Engineer: How does a nanobody grip a surface that mixes greasy side chains, charges and exposed backbone? Burying the first is favorable, but the others need partners to replace the water they lose.

Analyst: That is the problem at this site on a Rhodobacterales protein containing an aromatic-ring-hydroxylating dioxygenase alpha subunit C-terminal domain. Every structure and effect on binding here is computed, not measured.

Engineer: The target sequence is: MLVNSDALFPYPIEPGTRIVPEVTMRFPYRWWLNSELRLTADPEVRAAAFDLICISQDEDPPGTLPTNEEMLARMSGFTLDEWLRLMRRDPSPLHGWELANCGARGIRHYHPVCLRIAQEALSGDATP

The starting nanobody is: QVQLVESGGGLVQAGGSLRLSCGASGTISLLYEMGWYRQASGKQRELVASITYNYKPKYADSVKGRFTISRDNAKNTVYLQMNSLKPEDTAVYYCKASLVSNDRLYEYWGQGTQVTVSS

Predicted complex (target, then binder):
Amino acid sequence: MLVNSDALFPYPIEPGTRIVPEVTMRFPYRWWLNSELRLTADPEVRAAAFDLICISQDEDPPGTLPTNEEMLARMSGFTLDEWLRLMRRDPSPLHGWELANCGARGIRHYHPVCLRIAQEALSGDATP
Amino acid sequence: QVQLVESGGGLVQAGGSLRLSCGASGTISLLYEMGWYRQASGKQRELVASITYNYKPKYADSVKGRFTISRDNAKNTVYLQMNSLKPEDTAVYYCKASLVSNDRLYEYWGQGTQVTVSS
Repeated sequence: MLVNSDALFPYPIEPGTRIVPEVTMRFPYRWWLNSELRLTADPEVRAAAFDLICISQDEDPPGTLPTNEEMLARMSGFTLDEWLRLMRRDPSPLHGWELANCGARGIRHYHPVCLRIAQEALSGDATP
Repeated sequence: QVQLVESGGGLVQAGGSLRLSCGASGTISLLYEMGWYRQASGKQRELVASITYNYKPKYADSVKGRFTISRDNAKNTVYLQMNSLKPEDTAVYYCKASLVSNDRLYEYWGQGTQVTVSS
């Protein structure tokens, strides 16, 4: 049964917002080095997760990922079958990701750390 | 197409324990959230416990400290360990799961399993 998404976290970055190509992300490396995912995941899962963190910054809104599994597979360089097997691993490539209501973009994955990275990148463009 | 199959219900004396299981079939996708709701006779269905695929649990206040929810992502299966059972825990327990697909959230329910706690 289709469920209304009104109870999901309302994503705070508006659809259509883009981080300009000249901005580099401020990566919280201590968080990453000490994360359960980095410390415990199989290498293939860890590599996919890091790539998805980076990919999310170029998404609309920044800091999100689509929910379509075929798109996620293509983004991360896997066949759909390979992606689905990785999602059954513990941790999975989407460890730490949750769902958000992204307005006109619908329901998307977000990660609190990726949201913070995106917000910092956008605030760096706020004043000439 | 997702089907949820519950097991582990039954009759138990107050103070006893039961373990409920719910397995998902009909999908190869990992379910986002799985959990348990219960409905006692003459009452509305209420959340007992739920857990996301990141292993983040939620509990109703009435069961905190007595019940433990867990999941096995490899099997798309959720468990409810129920300890220190009371007669007021008597209800039909329903497995619930959610799947996100194509930017939409879908919800599925099991058929329910009866838990009866006698004095």

Numbering is sequential along each chain, with no antibody scheme. Where does the binder sit?

Analyst: CDR1 meets the target's helices at E69, L84, M87 and R88. CDR2 lies along target D90 and H95 to E98, while CDR3 reaches target T67 and pairs backbones with the N-terminus. Mutations are always in the binder, and each step is compared with the reference, the best design so far.

Engineer: By your estimate, does N54->F with S101->N and D103->N strengthen, weaken or preserve binding?

Analyst: Weakens it greatly, by this estimate, leaving no reliable pose. In CDR2, N54 hydrogen-bonds to the backbone of target G96 and W97, which phenylalanine's ring cannot do. That is a plausible cause, but both CDR3 changes beside target T67 could contribute.

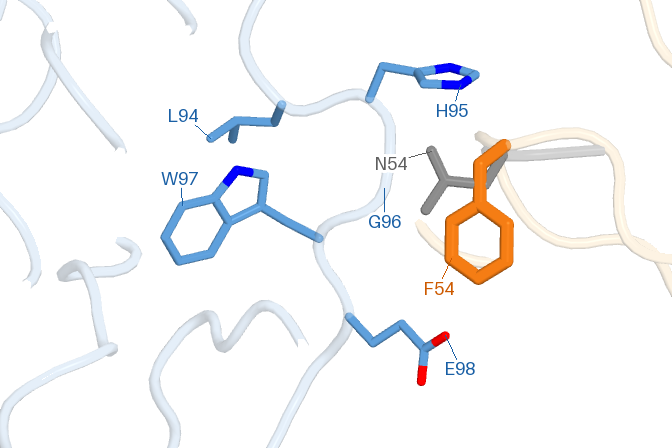
N54->F overlaid on the earlier pose near target H95, G96 and W97, with the old side chain gray, the new one orange and target residues blue. Each close-up shows one of several predicted models, with close polar atoms joined by dashes; the text follows the consensus of the predictions, so the two can differ.

Engineer: How does D103->V with R104->Y fare against the reference?

Analyst: Far worse in the prediction, with no dependable placement. Valine cannot make D103's side-chain hydrogen bond to target T67, and tyrosine puts a rigid ring where flexible R104 rests on target L2. Either might unsettle CDR3.

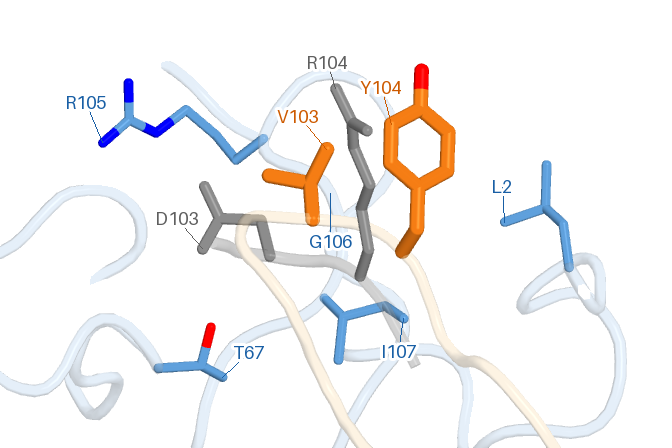
D103->V and R104->Y near target L2, T67 and I107.

Engineer: Does Y32->L with Y106->F weaken or strengthen binding?

Analyst: Weakens it sharply, as modelled, and the pose becomes uncertain. Y32 in CDR1 lies against target L99, and Y106 in CDR3 against target M1 and L2. Both replacements stay hydrophobic, so shape or the hydroxyls may matter.

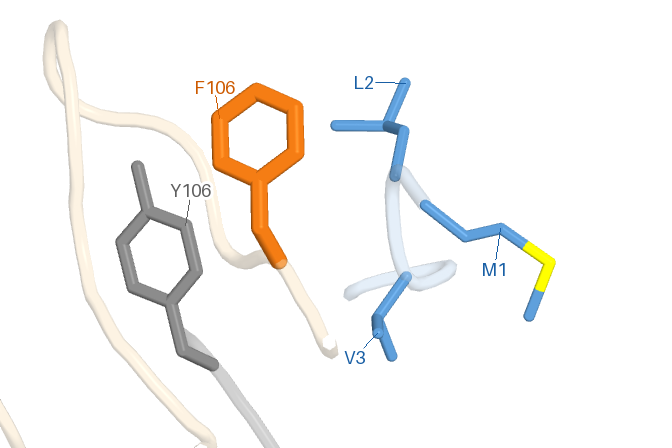
Y106->F beside target M1, L2 and V3.

Engineer: After T27->S and Y55->N, does binding go down?

Analyst: Yes, predicted binding falls. Binder residue 27 loses its faint touch on target R88, and N55 only grazes target D90, where tyrosine packed. Binder V100 picks up target I107, but hydrogen bonds to target R88, E69 and T67 disappear, suggesting a wider shift.

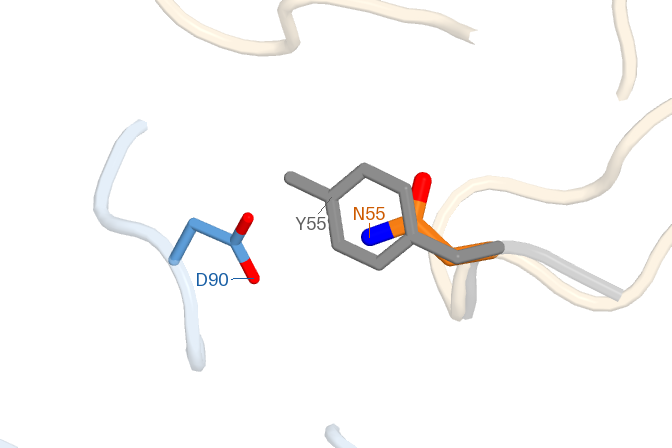
Y55->N beside target D90.

Engineer: Do S29->G, N54->E and L105->F cost us anything?

Analyst: Yes, a great deal of predicted binding, and no convincing pose emerges. Glycine removes S29's hydrogen bond to target E69, glutamate brings negative charge near target E98, and phenylalanine adds bulk against target V3. Any could be responsible.

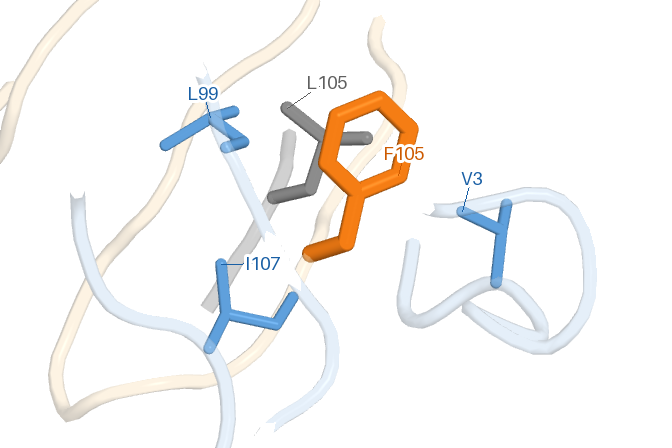
L105->F near target V3, L99 and I107.

Engineer: Does Y53->W strengthen or weaken the complex?

Analyst: Strengthens it in the model, and it becomes the reference. Y53 in CDR2 only brushes target M87, L94, W97 and H109. Tryptophan nestles against M87, L94 and H109 and hydrogen-bonds to W97's backbone, while binder N102 gains a backbone bond to target T67. The larger ring probably fills a loose pocket, and as the sole mutation it earns the credit.

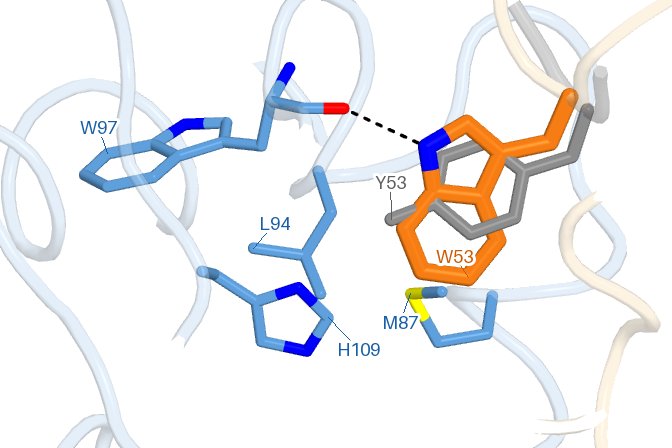
Y53->W among target M87, L94, W97 and H109.

Engineer: What is your estimate for Y55->E, D103->T and Y106->W together?

Analyst: They weaken binding, by this estimate. E55 replaces a hydrogen bond to target D90 with like charges close together, a likely penalty. T103 trades its backbone bond to target T67 for one to target I107, and W106 covers target M1 as well as L2, but binder N102 loses its bonds to target T67 and N68.

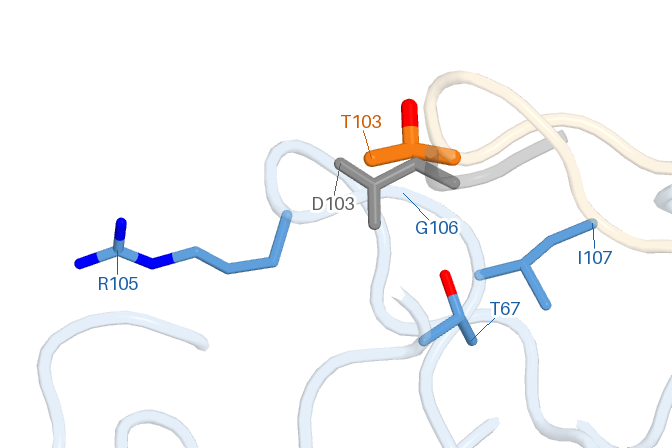
D103->T near target T67, G106 and I107.

Engineer: How does L30->Q with R104->K compare?

Analyst: It is predicted to fare worse. K104 keeps arginine's contact with target L2, but polar Q30 in CDR1 scarcely reaches target M87, where leucine packed. Framework residue A74 also loses its backbone bond to target R88. A looser grip on that helix may outweigh the small packing gains in CDR3.

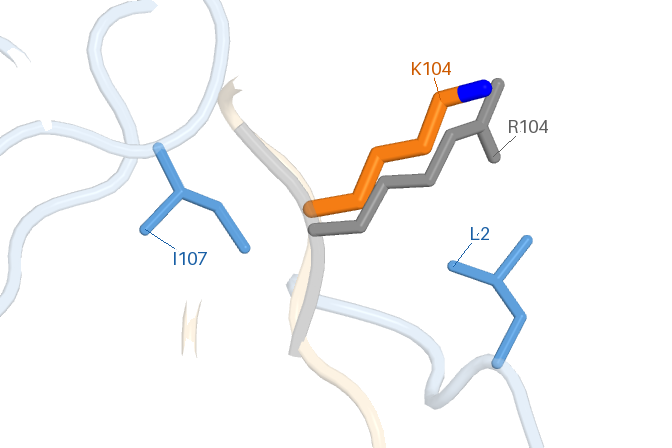
R104->K near target L2 and I107.

Engineer: Do L30->D, D103->N and Y106->Q weaken or strengthen binding?

Analyst: Weaken it severely, in the prediction, with no trustworthy pose. Polar groups replace the binder's hydrophobic contacts with target M87 and L2, which could be costly. The effect of N103 cannot be separated from theirs.

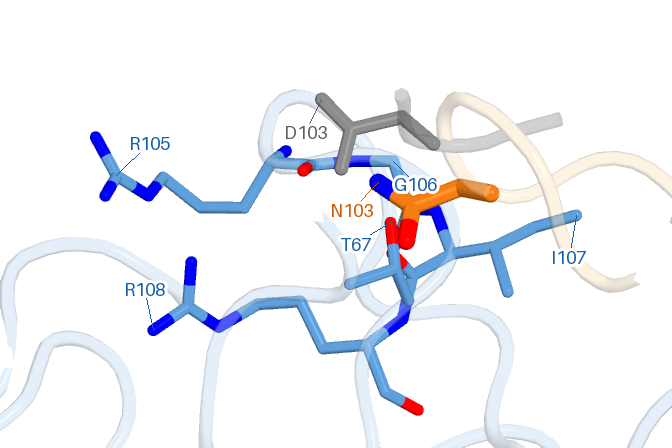
D103->N overlaid on the earlier pose near target T67, G106 and I107.

Engineer: After I28->D, D103->N and L105->A, does binding go down?

Analyst: No, predicted binding goes up, and all three join the reference. N103 keeps the backbone bond to target T67, packs against target G106 and pairs backbones with target I107. D28 gives up packing on target L84 but keeps its backbone bond to target R88, and A105 still holds target V3. N103's new contacts may explain the gain, though no variant isolates it.

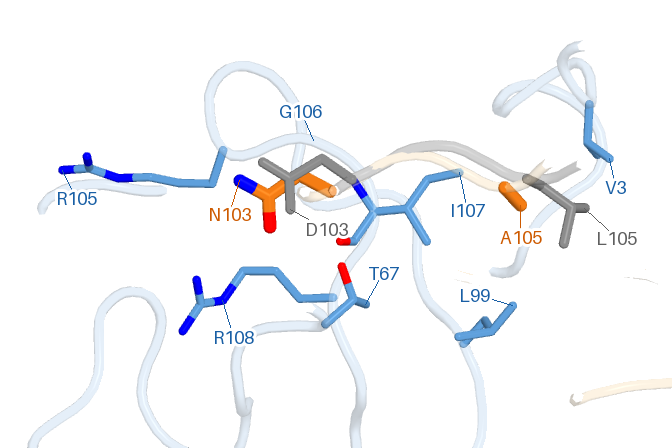
D103->N and L105->A near target V3, T67, G106 and I107.

Engineer: Is there a cost to L30->M, N102->S and A105->I?

Analyst: Yes, a large predicted loss. M30 keeps target M87 but not R88, and S102 drops the hydrogen bonds to target T67 and N68. I105 adds contact with target L8 and I107, yet binder N103 loses its backbone pairing with I107. Extra hydrophobic contact apparently does not compensate for the lost bonds.

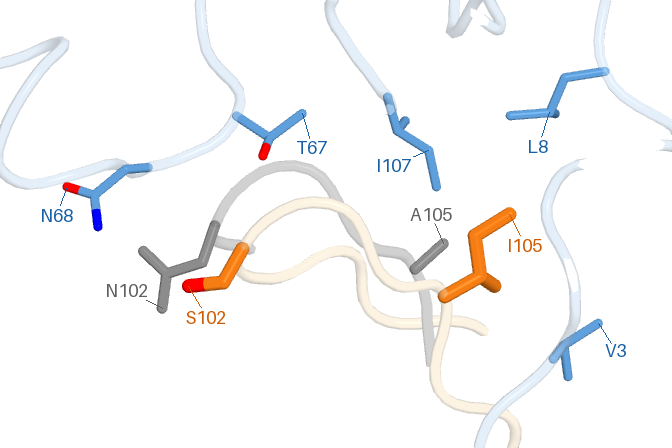
A105->I and N102->S near target V3, L8, T67, N68 and I107.

Engineer: Do T27->W, N103->D and Y106->M strengthen or weaken the complex?

Analyst: Weaken it greatly, as computed, leaving its geometry unresolved. W27 adds bulk near target R88, D103 undoes the asparagine beside target G106, and M106 removes the ring on target L2. Earlier designs dock with aspartate at 103, so that reversal is unlikely to be the whole explanation.

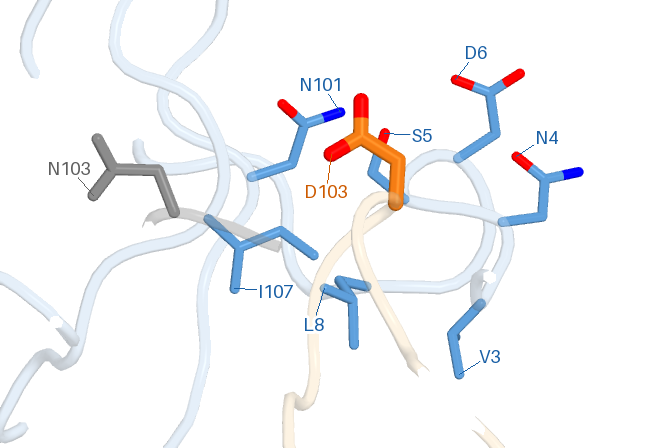
N103->D overlaid on the earlier pose, with target V3, L8 and I107.

Engineer: Would you expect L30->S, Y32->Q and R104->K to strengthen, weaken or preserve binding?

Analyst: Weaken it markedly, by this estimate, with no credible pose. L30 covers target M87 and R88, and Y32 covers target E98 and L99. Smaller polar replacements probably strip that packing from CDR1. K104 has already appeared in a docked variant, making it a weaker suspect.

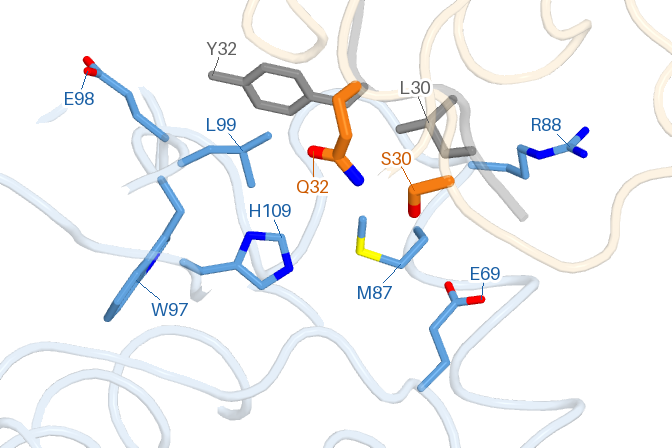
Y32->Q and L30->S overlaid on the earlier pose near target M87, R88, E98 and L99.

Engineer: How do D28->N, Y32->D and N102->R fare?

Analyst: Far worse, as modelled, without a settled placement. D32 swaps a ring for an acid next to target E98, and R102 puts a long cation where asparagine bonds to target N68. N28 seems milder, since that position holds target R88 through its backbone.

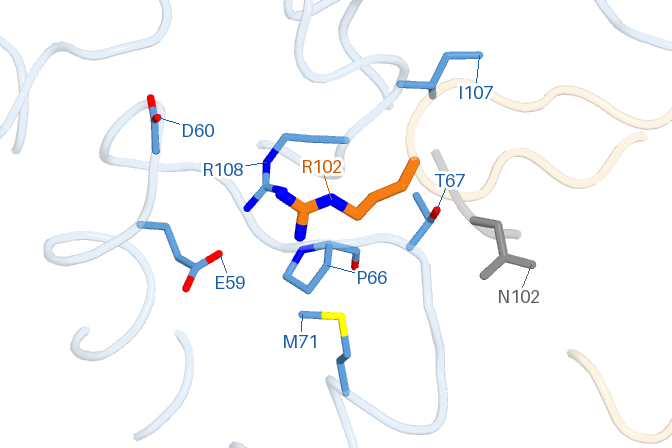
N102->R overlaid on the earlier pose near target E59, D60 and T67.

Engineer: Do D28->L, N102->L and N103->F weaken or strengthen binding?

Analyst: Weaken it heavily, in the prediction, and the pose is unreliable. All three replace polar side chains with greasy ones. L102 cannot offer asparagine's bond to target N68, and F103 may crowd the close approach to target G106 and I107.

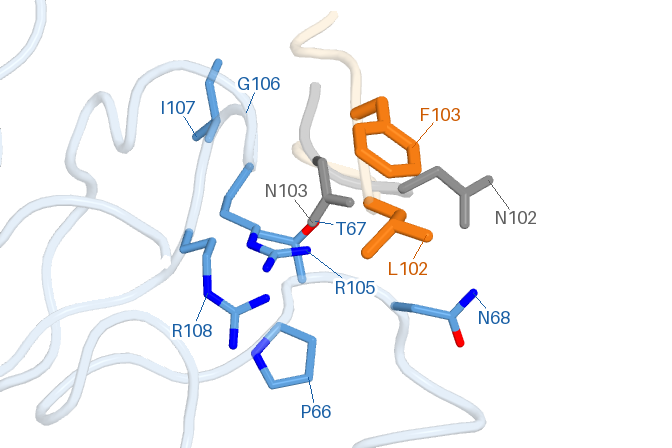
N103->F and N102->L overlaid on the earlier pose near target T67, N68, G106 and I107.

Engineer: With Y55->N and E107->L, does binding drop?

Analyst: No, predicted binding rises, and both enter the reference. N55 keeps a hydrogen bond to target D90. L107 in CDR3 keeps the backbone pairing with target M1 and packs on target V3, a hydrophobic neighbor that should suit leucine. Binder W53 gains a bond to target L94's backbone, and framework N73 engages target R88 and R89. Y55->N also features in an earlier loss, so context may matter, and neither mutation gets sole credit.

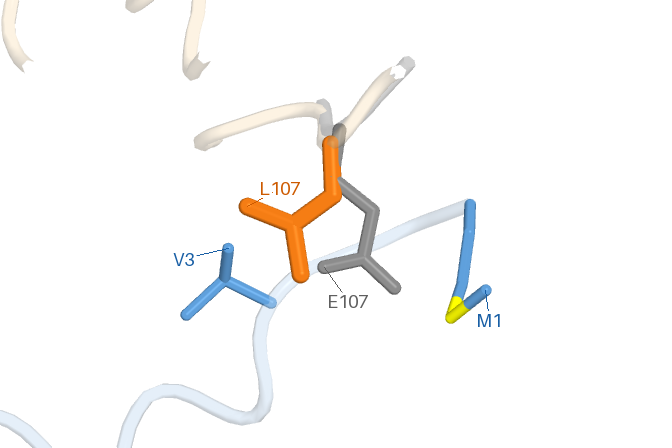
E107->L beside target M1 and V3.

Engineer: Do Y32->L and S101->D cost us anything?

Analyst: Yes, much predicted binding is lost, along with any clear pose. Leucine again replaces the ring over target E98 and L99, and D101 adds charge where serine only skims target T67. Every variant lacking Y32 fares badly, though each carries other mutations.

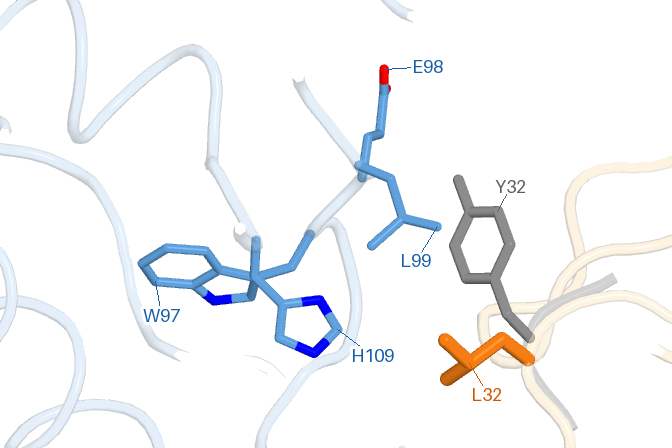
Y32->L near target W97, E98, L99 and H109.

Engineer: Does T27->W with N54->Y strengthen or weaken the complex?

Analyst: Weakens it greatly in the model, with no firm placement. Tyrosine removes the compact amide that bonds to the backbone of target G96 and W97, as the other replacements of N54 do. W27 also appears in another large loss, so both remain suspects.

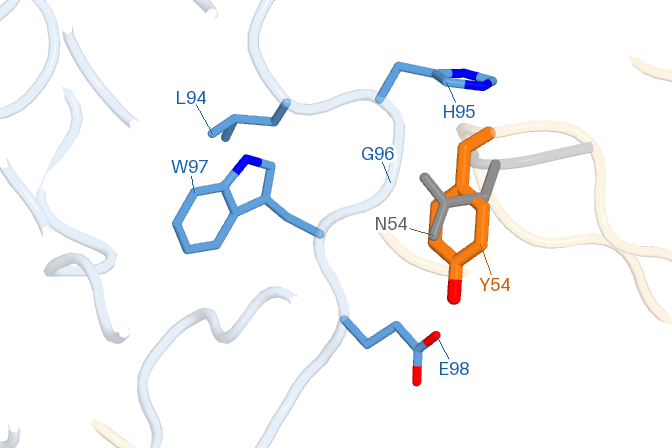
N54->Y overlaid on the earlier pose near target H95, G96 and W97.

Engineer: Which design comes out best overall?

Analyst: The one carrying I28->D, Y53->W, Y55->N, D103->N, L105->A and E107->L. It is predicted to bind far better than the start, with a confidently modelled interface.

Its sequence is: QVQLVESGGGLVQAGGSLRLSCGASGTDSLLYEMGWYRQASGKQRELVASITWNNKPKYADSVKGRFTISRDNAKNTVYLQMNSLKPEDTAVYYCKASLVSNNRAYLYWGQGTQVTVSS

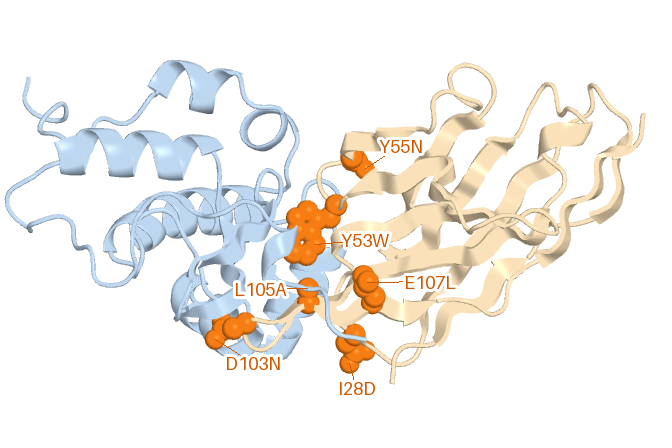
The whole final complex, with the target pale blue, the binder pale orange and side chains that differ from the start as orange spheres.

Engineer: What does this target want from a binder?

Analyst: The predictions favor tryptophan at binder position 53, filling the space among target M87, L94 and H109; that is the only gain traced to a single mutation. Evidence from combinations favors leucine at 30 on target M87, tyrosine at 32 on target L99 and tyrosine at 106 on target L2.

Around that packing, they favor compact asparagines: at 54 against the backbone of target G96 and W97, at 55 beside target D90, and at 102 and 103 by target T67 and I107. Binder K56 keeps its salt bridge to target E98, though it is never varied. Binder positions 105 and 107 pair backbones with the target's N-terminus, where alanine and leucine serve well.

The predictions argue against acids facing target D90 or E98, polar replacements at binder 30 and 32, and bulky side chains at binder 27, 54, 102 and 103.